# Editing a minibinder against flagellar FliJ

The starting design was a 63-residue, three-helix minibinder against the flagellar protein FliJ from Rhizobiaceae. All structures and outcomes described here were computed, and none was measured in an experiment.

Target sequence: MADSGQVRSRKLKRLVAVQRHLEKMAESELSAVTRQRAEVGEQMDLVIEAIGSMTPLHMQFSRHHSERFGRLMIRDSQLGGVQQVLEAQVLRERTKGDRLEEHMKEARSLEDREQDDSTLYDLLDLTMAGAKRENSEPL

Starting binder: MSILELILALLEKAAEPVAQGDPIAKRFQRKLLRKGRKEIRENPDGVSEESLAEFERIEREAE

Folding the sequences together gives this model.
Amino acid sequence: MADSGQVRSRKLKRLVAVQRHLEKMAESELSAVTRQRAEVGEQMDLVIEAIGSMTPLHMQFSRHHSERFGRLMIRDSQLGGVQQVLEAQVLRERTKGDRLEEHMKEARSLEDREQDDSTLYDLLDLTMAGAKRENSEPL
Amino acid sequence: MSILELILALLEKAAEPVAQGDPIAKRFQRKLLRKGRKEIRENPDGVSEESLAEFERIEREAE
Repeated sequence: MADSGQVRSRKLKRLVAVQRHLEKMAESELSAVTRQRAEVGEQMDLVIEAIGSMTPLHMQFSRHHSERFGRLMIRDSQLGGVQQVLEAQVLRERTKGDRLEEHMKEARSLEDREQDDSTLYDLLDLTMAGAKRENSEPL
Repeated sequence: MSILELILALLEKAAEPVAQGDPIAKRFQRKLLRKGRKEIRENPDGVSEESLAEFERIEREAE
């Protein structure tokens, strides 16, 4: 029992590490989608700025700009849906990791207390063994 | 197609995402409204009454 007192916390520590890796992977995917949305936003900004520099001779491109802006809005909406899913996934993975870490810390605390008690009993046994030997006649 | 009419076309493309609460669409709606008001101010002769009325309707709904 005392010799295996660290096994539970070590198992939980490994599970925490796995769970934190899954959280990191989900965060990486979310970061990529956020970056893609920022790129779409930059392209929409360029369309809006192009409007301010248009001359009457460039009005033949106005349908192209309108159609491109529409496609960019659709893409942003699609990425927004993916972002919401990934945000929920990151939260789930973080919550799982946090709960596993709480259990690991609880196991560590109990194991430390058991080790402290075992050390005390070992010292008491040595004291009792010495007192017993002192009182016992040699065989 | 005038610059204001193009701005109105873009506002129409953004209308549904704005109604759904998309923060990026709302940001671009604000930018388009600012540009539209600037165009009206700087080029009033190029703005039809119909386009002005439509722009002002959208502007009121966005508040």

The binder's first two helices lay across two target helices. Its Leu6, Leu10, Phe28 and Leu32 covered a nonpolar patch that included target Met44, Ile48, Ile51 and Phe69. Binder Asp22 and Lys31 formed salt bridges with target Arg37 and Asp45, respectively. Each mutant was made from the running best, initially this design, and compared with it.

## 1. L10I + R27Q

Binder Leu10, in helix 1, rested on target Ile51, Ser66 and Phe69, while Arg27, in helix 2, grazed target Gly41. The mutant ranked worse and was dropped. Ile10 kept the same partners, and Gln27 made no lasting contact. Isoleucine's different branching or the lost charge could be responsible.

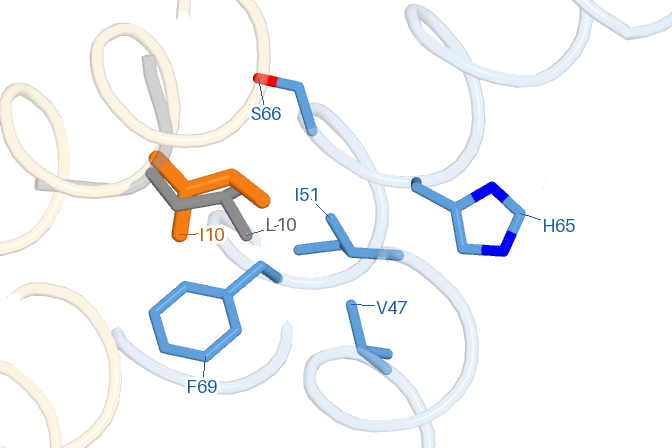
L10I beside target Ile51, Ser66 and Phe69, with the old side chain gray, the new one orange and target residues blue. Each close-up shows one of several predicted models, with close polar atoms joined by dashes; a bond that most other predictions lack is treated as absent in the text.

## 2. E49P

Binder Glu49, in helix 3, had no stable contact with the target. The edit was predicted to be harmless but was not kept. Proline made no contact either, and any helix distortion presumably spared the interface.

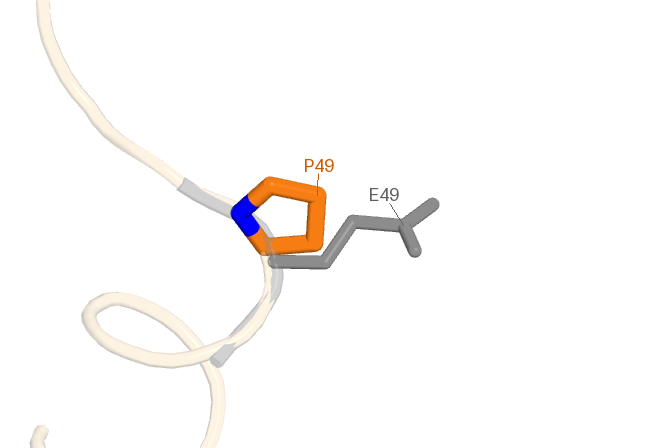
E49P, with no target residue near enough to draw.

## 3. L10D

Aspartate replaced binder Leu10 against target Ile51, Ser66 and Phe69. This mutant scored far below the running best and could not be placed reliably on the target. Burying a negative charge among largely nonpolar neighbours was the likely cost.

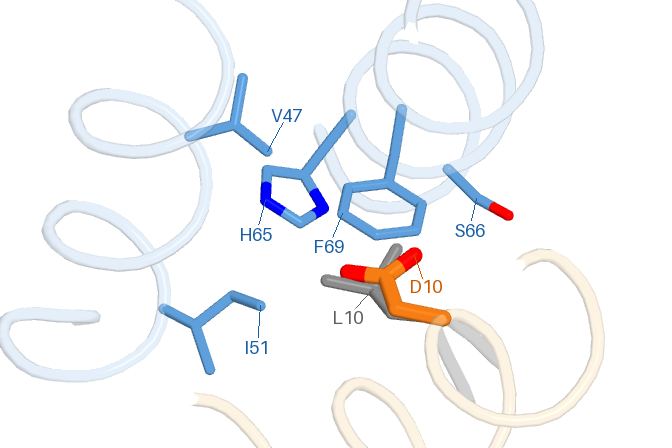
L10D near target Ile51, Ser66 and Phe69.

## 4. L6E + K35L

Binder Leu6, in helix 1, touched target Ile51, Met54 and Ser62, and Lys35, in helix 2, leaned on target Ile48. The pair was predicted to be very harmful and was discarded. No dependable binding arrangement emerged. Glutamate may have suited its nonpolar surroundings poorly, though this mutant alone could not separate the edits.

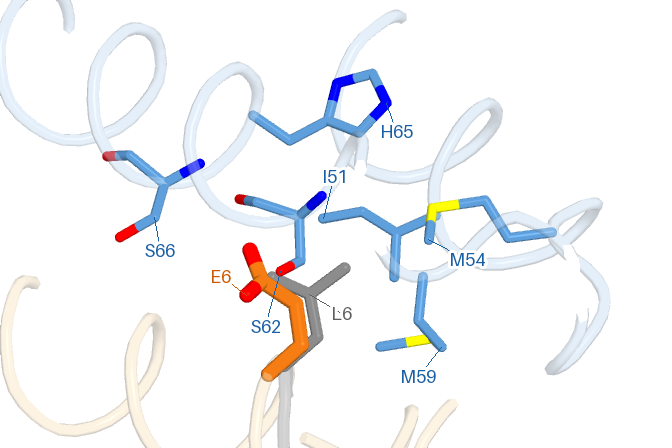
L6E near target Ile51, Met54 and Ser62.

## 5. I40A

Binder Ile40, in helix 2, had no regular target partner. The mutant ranked level with the running best, which stayed unchanged. Alanine also lay outside the interface, suggesting that bulk here mattered little.

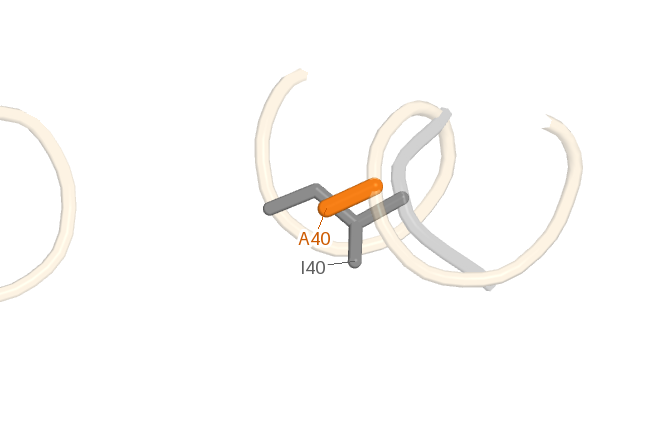
I40A, with no target residue close enough to show.

## 6. I3Y + L10W

In helix 1, binder Ile3 brushed target Ile51, Met54 and Met59, while Leu10 sat on target Ile51, Ser66 and Phe69. The mutant came out behind in the prediction and was set aside. Tyr3 lay against target Ile51 and Gly52, and Trp10 added target Val47, His65 and a hydrogen bond to Ser66. However, binder Leu6, Lys13 and Phe28 lost contacts, so the bulky rings may have shifted the fit.

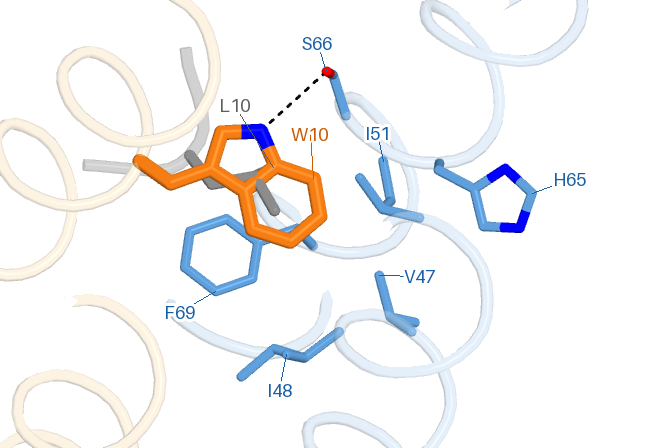
L10W among target Val47, Ile51, His65, Ser66 and Phe69.

## 7. K35L

Binder Lys35, which leaned on target Ile48, was now changed alone. The edit was predicted to improve binding and entered the running best. Leu35 settled against target Ile51 and Gly52, where a nonpolar side chain probably matched the surface better. This also pointed to L6E as the damaging edit in mutant 4.

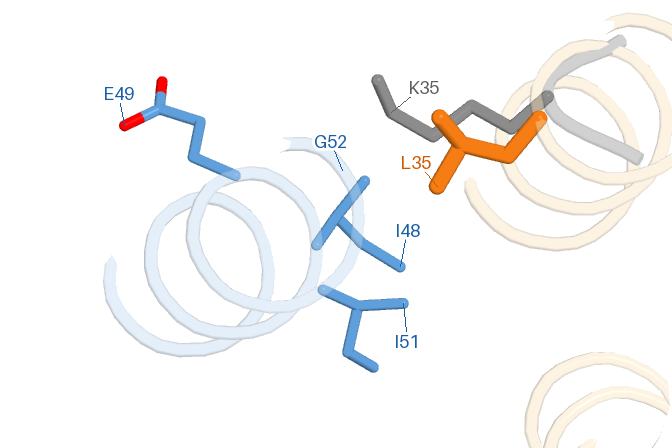
K35L beside target Ile48, Ile51 and Gly52.

## 8. I3T + L10F

In the new running best, binder Ile3 touched target Met59, and Leu10 touched target Ser66 and Phe69. The prediction was roughly a tie, and neither edit was kept. Phe10 also reached target Val47, Ile51 and His65, while Thr3 made only glancing contacts. Position 10 apparently tolerated a ring, although opposing effects may have cancelled.

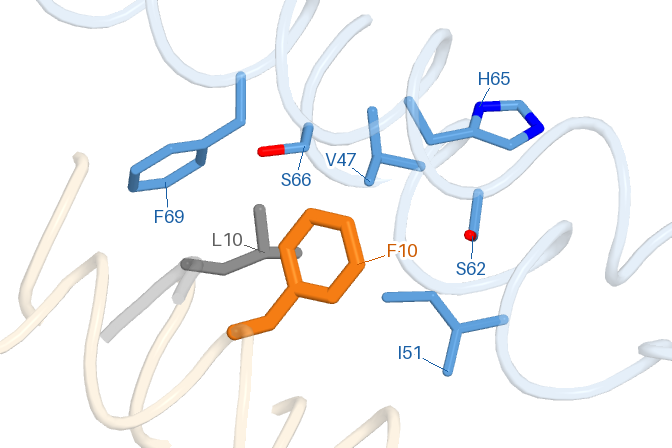
L10F among target Val47, Ile51, His65 and Phe69.

## 9. D22N + E63Q

Binder Asp22, in a loop, paired with target Arg37 but also sat near the negatively charged target Asp76. The binder's terminal Glu63 had no steady partner. This mutant ranked better and became the running best. Asn22 hydrogen-bonded to target Asp76, and binder Ile24 gained packing against target Val40, Gly41 and Met44. Relieving repulsion plausibly outweighed losing the salt bridge. Gln63 stayed off the interface, but its contribution was not isolated.

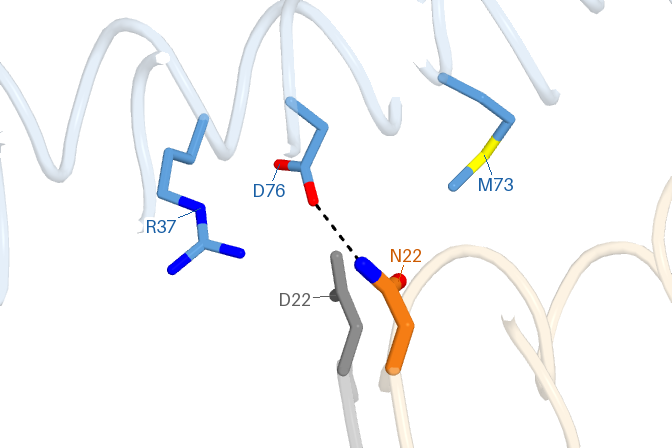
D22N near target Arg37, Met73 and Asp76.

## 10. R27H + K31R

Binder Arg27 now hydrogen-bonded to the backbone of target Gly41 and formed a salt bridge with target Asp45. One turn along helix 2, Lys31 also paired with Asp45 and touched target Ile48. The edits were predicted to impair binding greatly and were rejected. Arg31 preserved lysine's contacts, but His27 only skimmed Asp45, suggesting that losing Arg27 was the main cost.

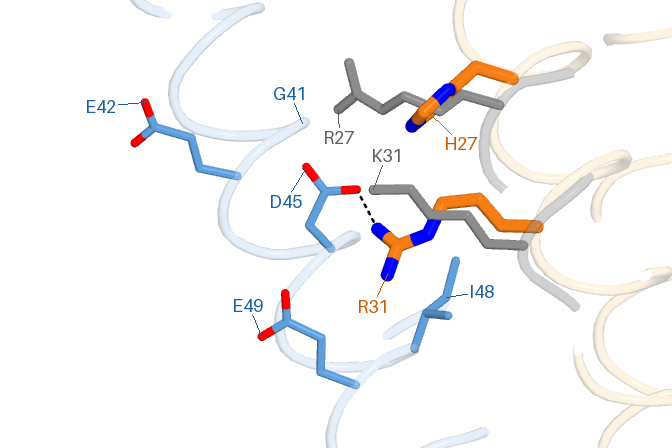
R27H + K31R facing target Gly41, Asp45 and Ile48.

## 11. R27K + L35V

Binder Arg27 engaged target Gly41 and Asp45, while Leu35 covered target Ile48, Ile51 and Gly52. The mutant came out far behind in the prediction, so the running best stood. Lys27 retained the salt bridge but not the backbone hydrogen bond, and Val35 scarcely reached the target. Both edits were conservative, yet either shorter side chain may have lacked the necessary reach.

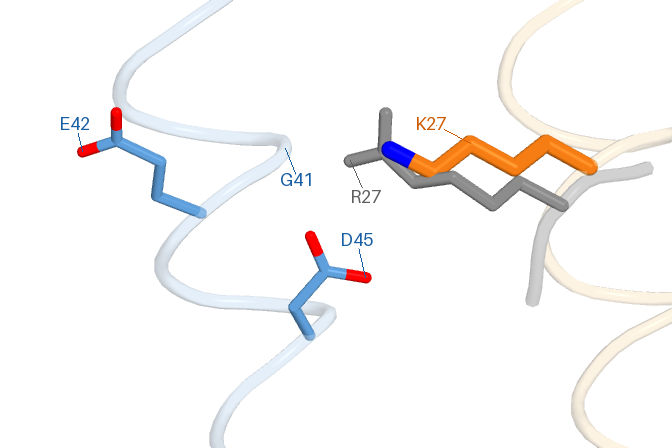
R27K facing target Gly41, Glu42 and Asp45.

## 12. F28K + N43R

Binder Phe28, in helix 2, nestled against target Met44, Val47, Ile48 and Phe69, whereas Asn43, in a binder loop, had no stable contact. The pair was predicted to be helpful and joined the running best.

Lys28 still touched target Met44 and Ile48, adding a salt bridge to Asp45 and a hydrogen bond to the Gly41 backbone. Arg43 hydrogen-bonded to the backbone of target Met54 and rested on target Pro56. Lysine's hydrocarbon stem and charged tip probably suited the edge of the nonpolar patch, while arginine extended the interface. Neither edit could be credited alone.

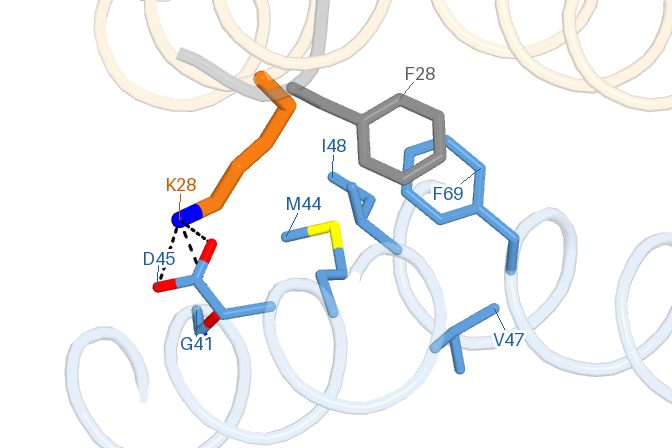
F28K beside target Gly41, Met44, Asp45 and Ile48.

## 13. K13S + L32M

Binder Lys13, in helix 1, lay along target Phe69 and Gly70, and Leu32, in helix 2, met target Ile48 and Phe69. The mutant scored below the running best and was dropped. Met32 kept leucine's partners, but Ser13 made only faint contact. Serine's short reach or methionine's flexibility may have been to blame.

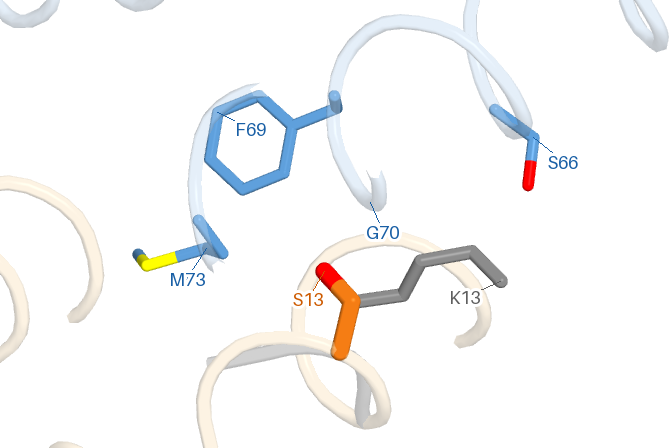
K13S near target Phe69, Gly70 and Met73.

## 14. I24T

Binder Ile24, early in helix 2, touched target Arg37 and Asp76. The edit was predicted to be neutral and was not carried forward. Thr24 contacted target Met44 and hydrogen-bonded to Asp76. That bond may only have repaid the cost of removing water from the polar groups.

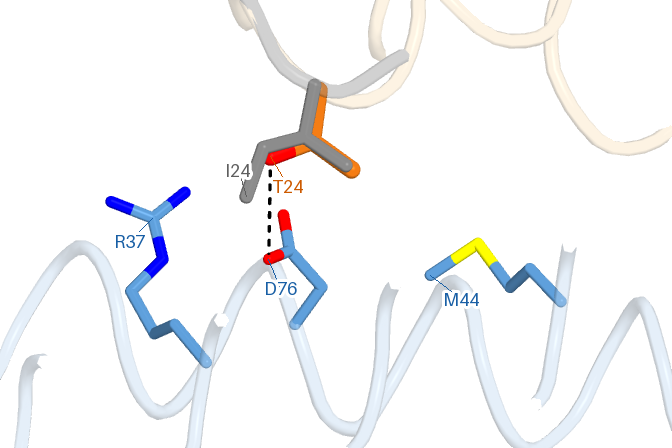
I24T near target Arg37, Met44 and Asp76.

## 15. K13L + L35K

Binder Lys13 contacted target Phe69 and Gly70, and Leu35 contacted target Ile51 and Gly52. The mutant ranked far worse, had no reliable placement and was discarded. Reversing the helpful K35L edit probably contributed, though K13L may have added to the loss.

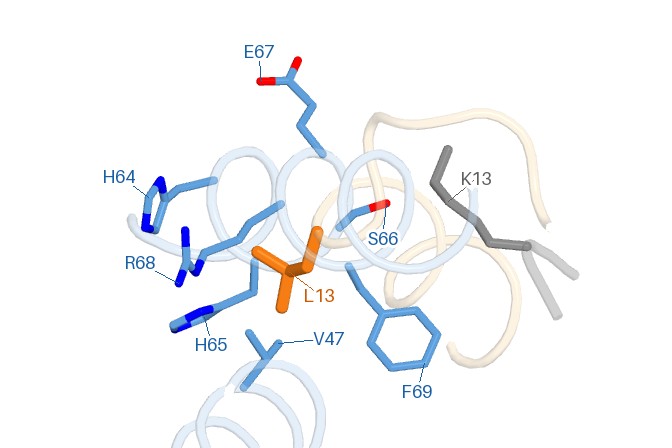
K13L laid onto the earlier design's pose, near target His65, Ser66 and Phe69.

## 16. K13Q

Glutamine replaced binder Lys13 alongside target Phe69 and Gly70. The mutant scored about even with the running best, so lysine stayed. Gln13 hydrogen-bonded to the target's Ser66 side chain and to its backbone at Ser66 and Gly70. These bonds seemingly compensated for lysine's packing.

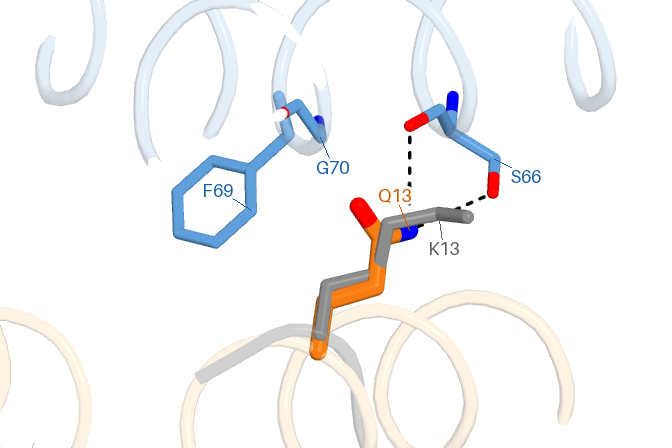
K13Q beside target Ser66, Phe69 and Gly70.

## 17. L10A + R43M

Binder Leu10 sat on target Ile51, Ser66 and Phe69, while Arg43 held the target loop at Met54 and Pro56. The edits were predicted to be severely harmful and were not kept. The complex had no trustworthy arrangement. Alanine would likely leave a cavity, and methionine cannot donate arginine's hydrogen bond, so both may have mattered.

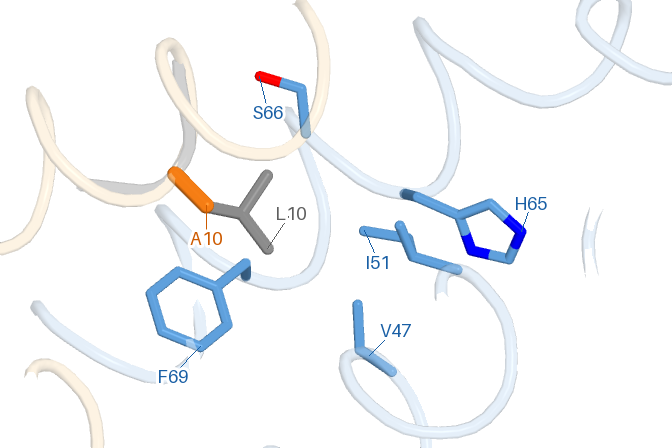
L10A laid onto the earlier design's pose, near target Ile51, Ser66 and Phe69.

## 18. A14M + L32A

Binder Ala14, in helix 1, just reached target Met73, and Leu32 pressed against target Ile48 and Phe69. This mutant scored far below the running best. Met14 found target Phe69, but Ala32 lost contact, and binder Ile3, Ala25 and Leu35 also lost packing. A gap at position 32 or crowding at position 14 could explain the result.

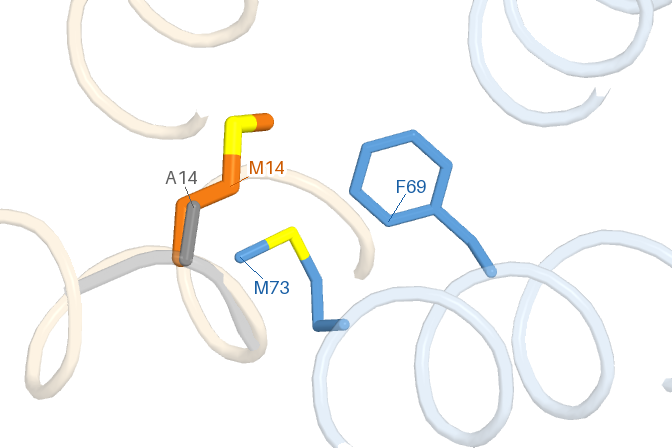
A14M beside target Phe69 and Met73.

## The final design

The overall best was mutant 12, carrying D22N + F28K + K35L + N43R + E63Q. It ranked far better than the start, and its interface was predicted with confidence.

Final binder: MSILELILALLEKAAEPVAQGNPIAKRKQRKLLRLGRKEIRERPDGVSEESLAEFERIEREAQ

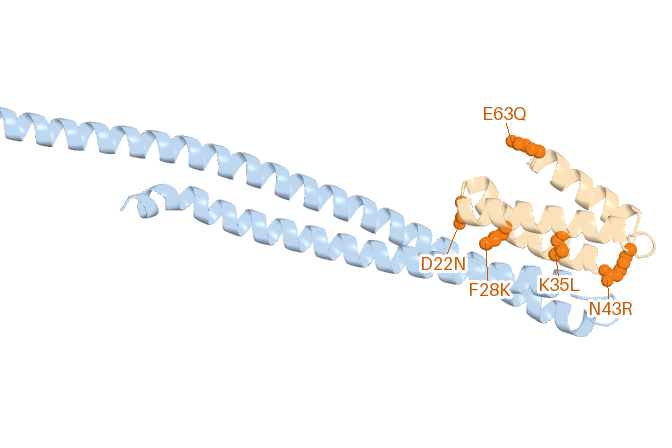
The final complex, with the target pale blue, the binder pale orange and side chains that differ from the start as orange spheres.

## What this target wants from a binder

The predictions favored a nonpolar centre, with leucines at binder positions 6, 10, 32 and 35 covering the patch around target Ile48, Ile51 and Phe69. Leu35 had the clearest support as a gain, because its edit was tested alone. Phenylalanine appeared acceptable at position 10.

Around that centre, they favored polar side chains matched to nearby target groups: neutral Asn22 beside target Asp76, positive Arg27, Lys28 and Lys31 near target Asp45, and Arg43 reaching the target's Met54 backbone. These preferences came from paired edits and were less certain individually. Binder position 13 accepted lysine or glutamine, and position 24 isoleucine or threonine.

The predictions argued against acidic residues at binder positions 6 and 10 and lysine at 35. More tentatively, they disfavored isoleucine or tryptophan at 10, replacing Arg27, and shrinking positions 10, 13, 32 or 35 to small side chains. Extra contacts alone did not guarantee better predicted binding.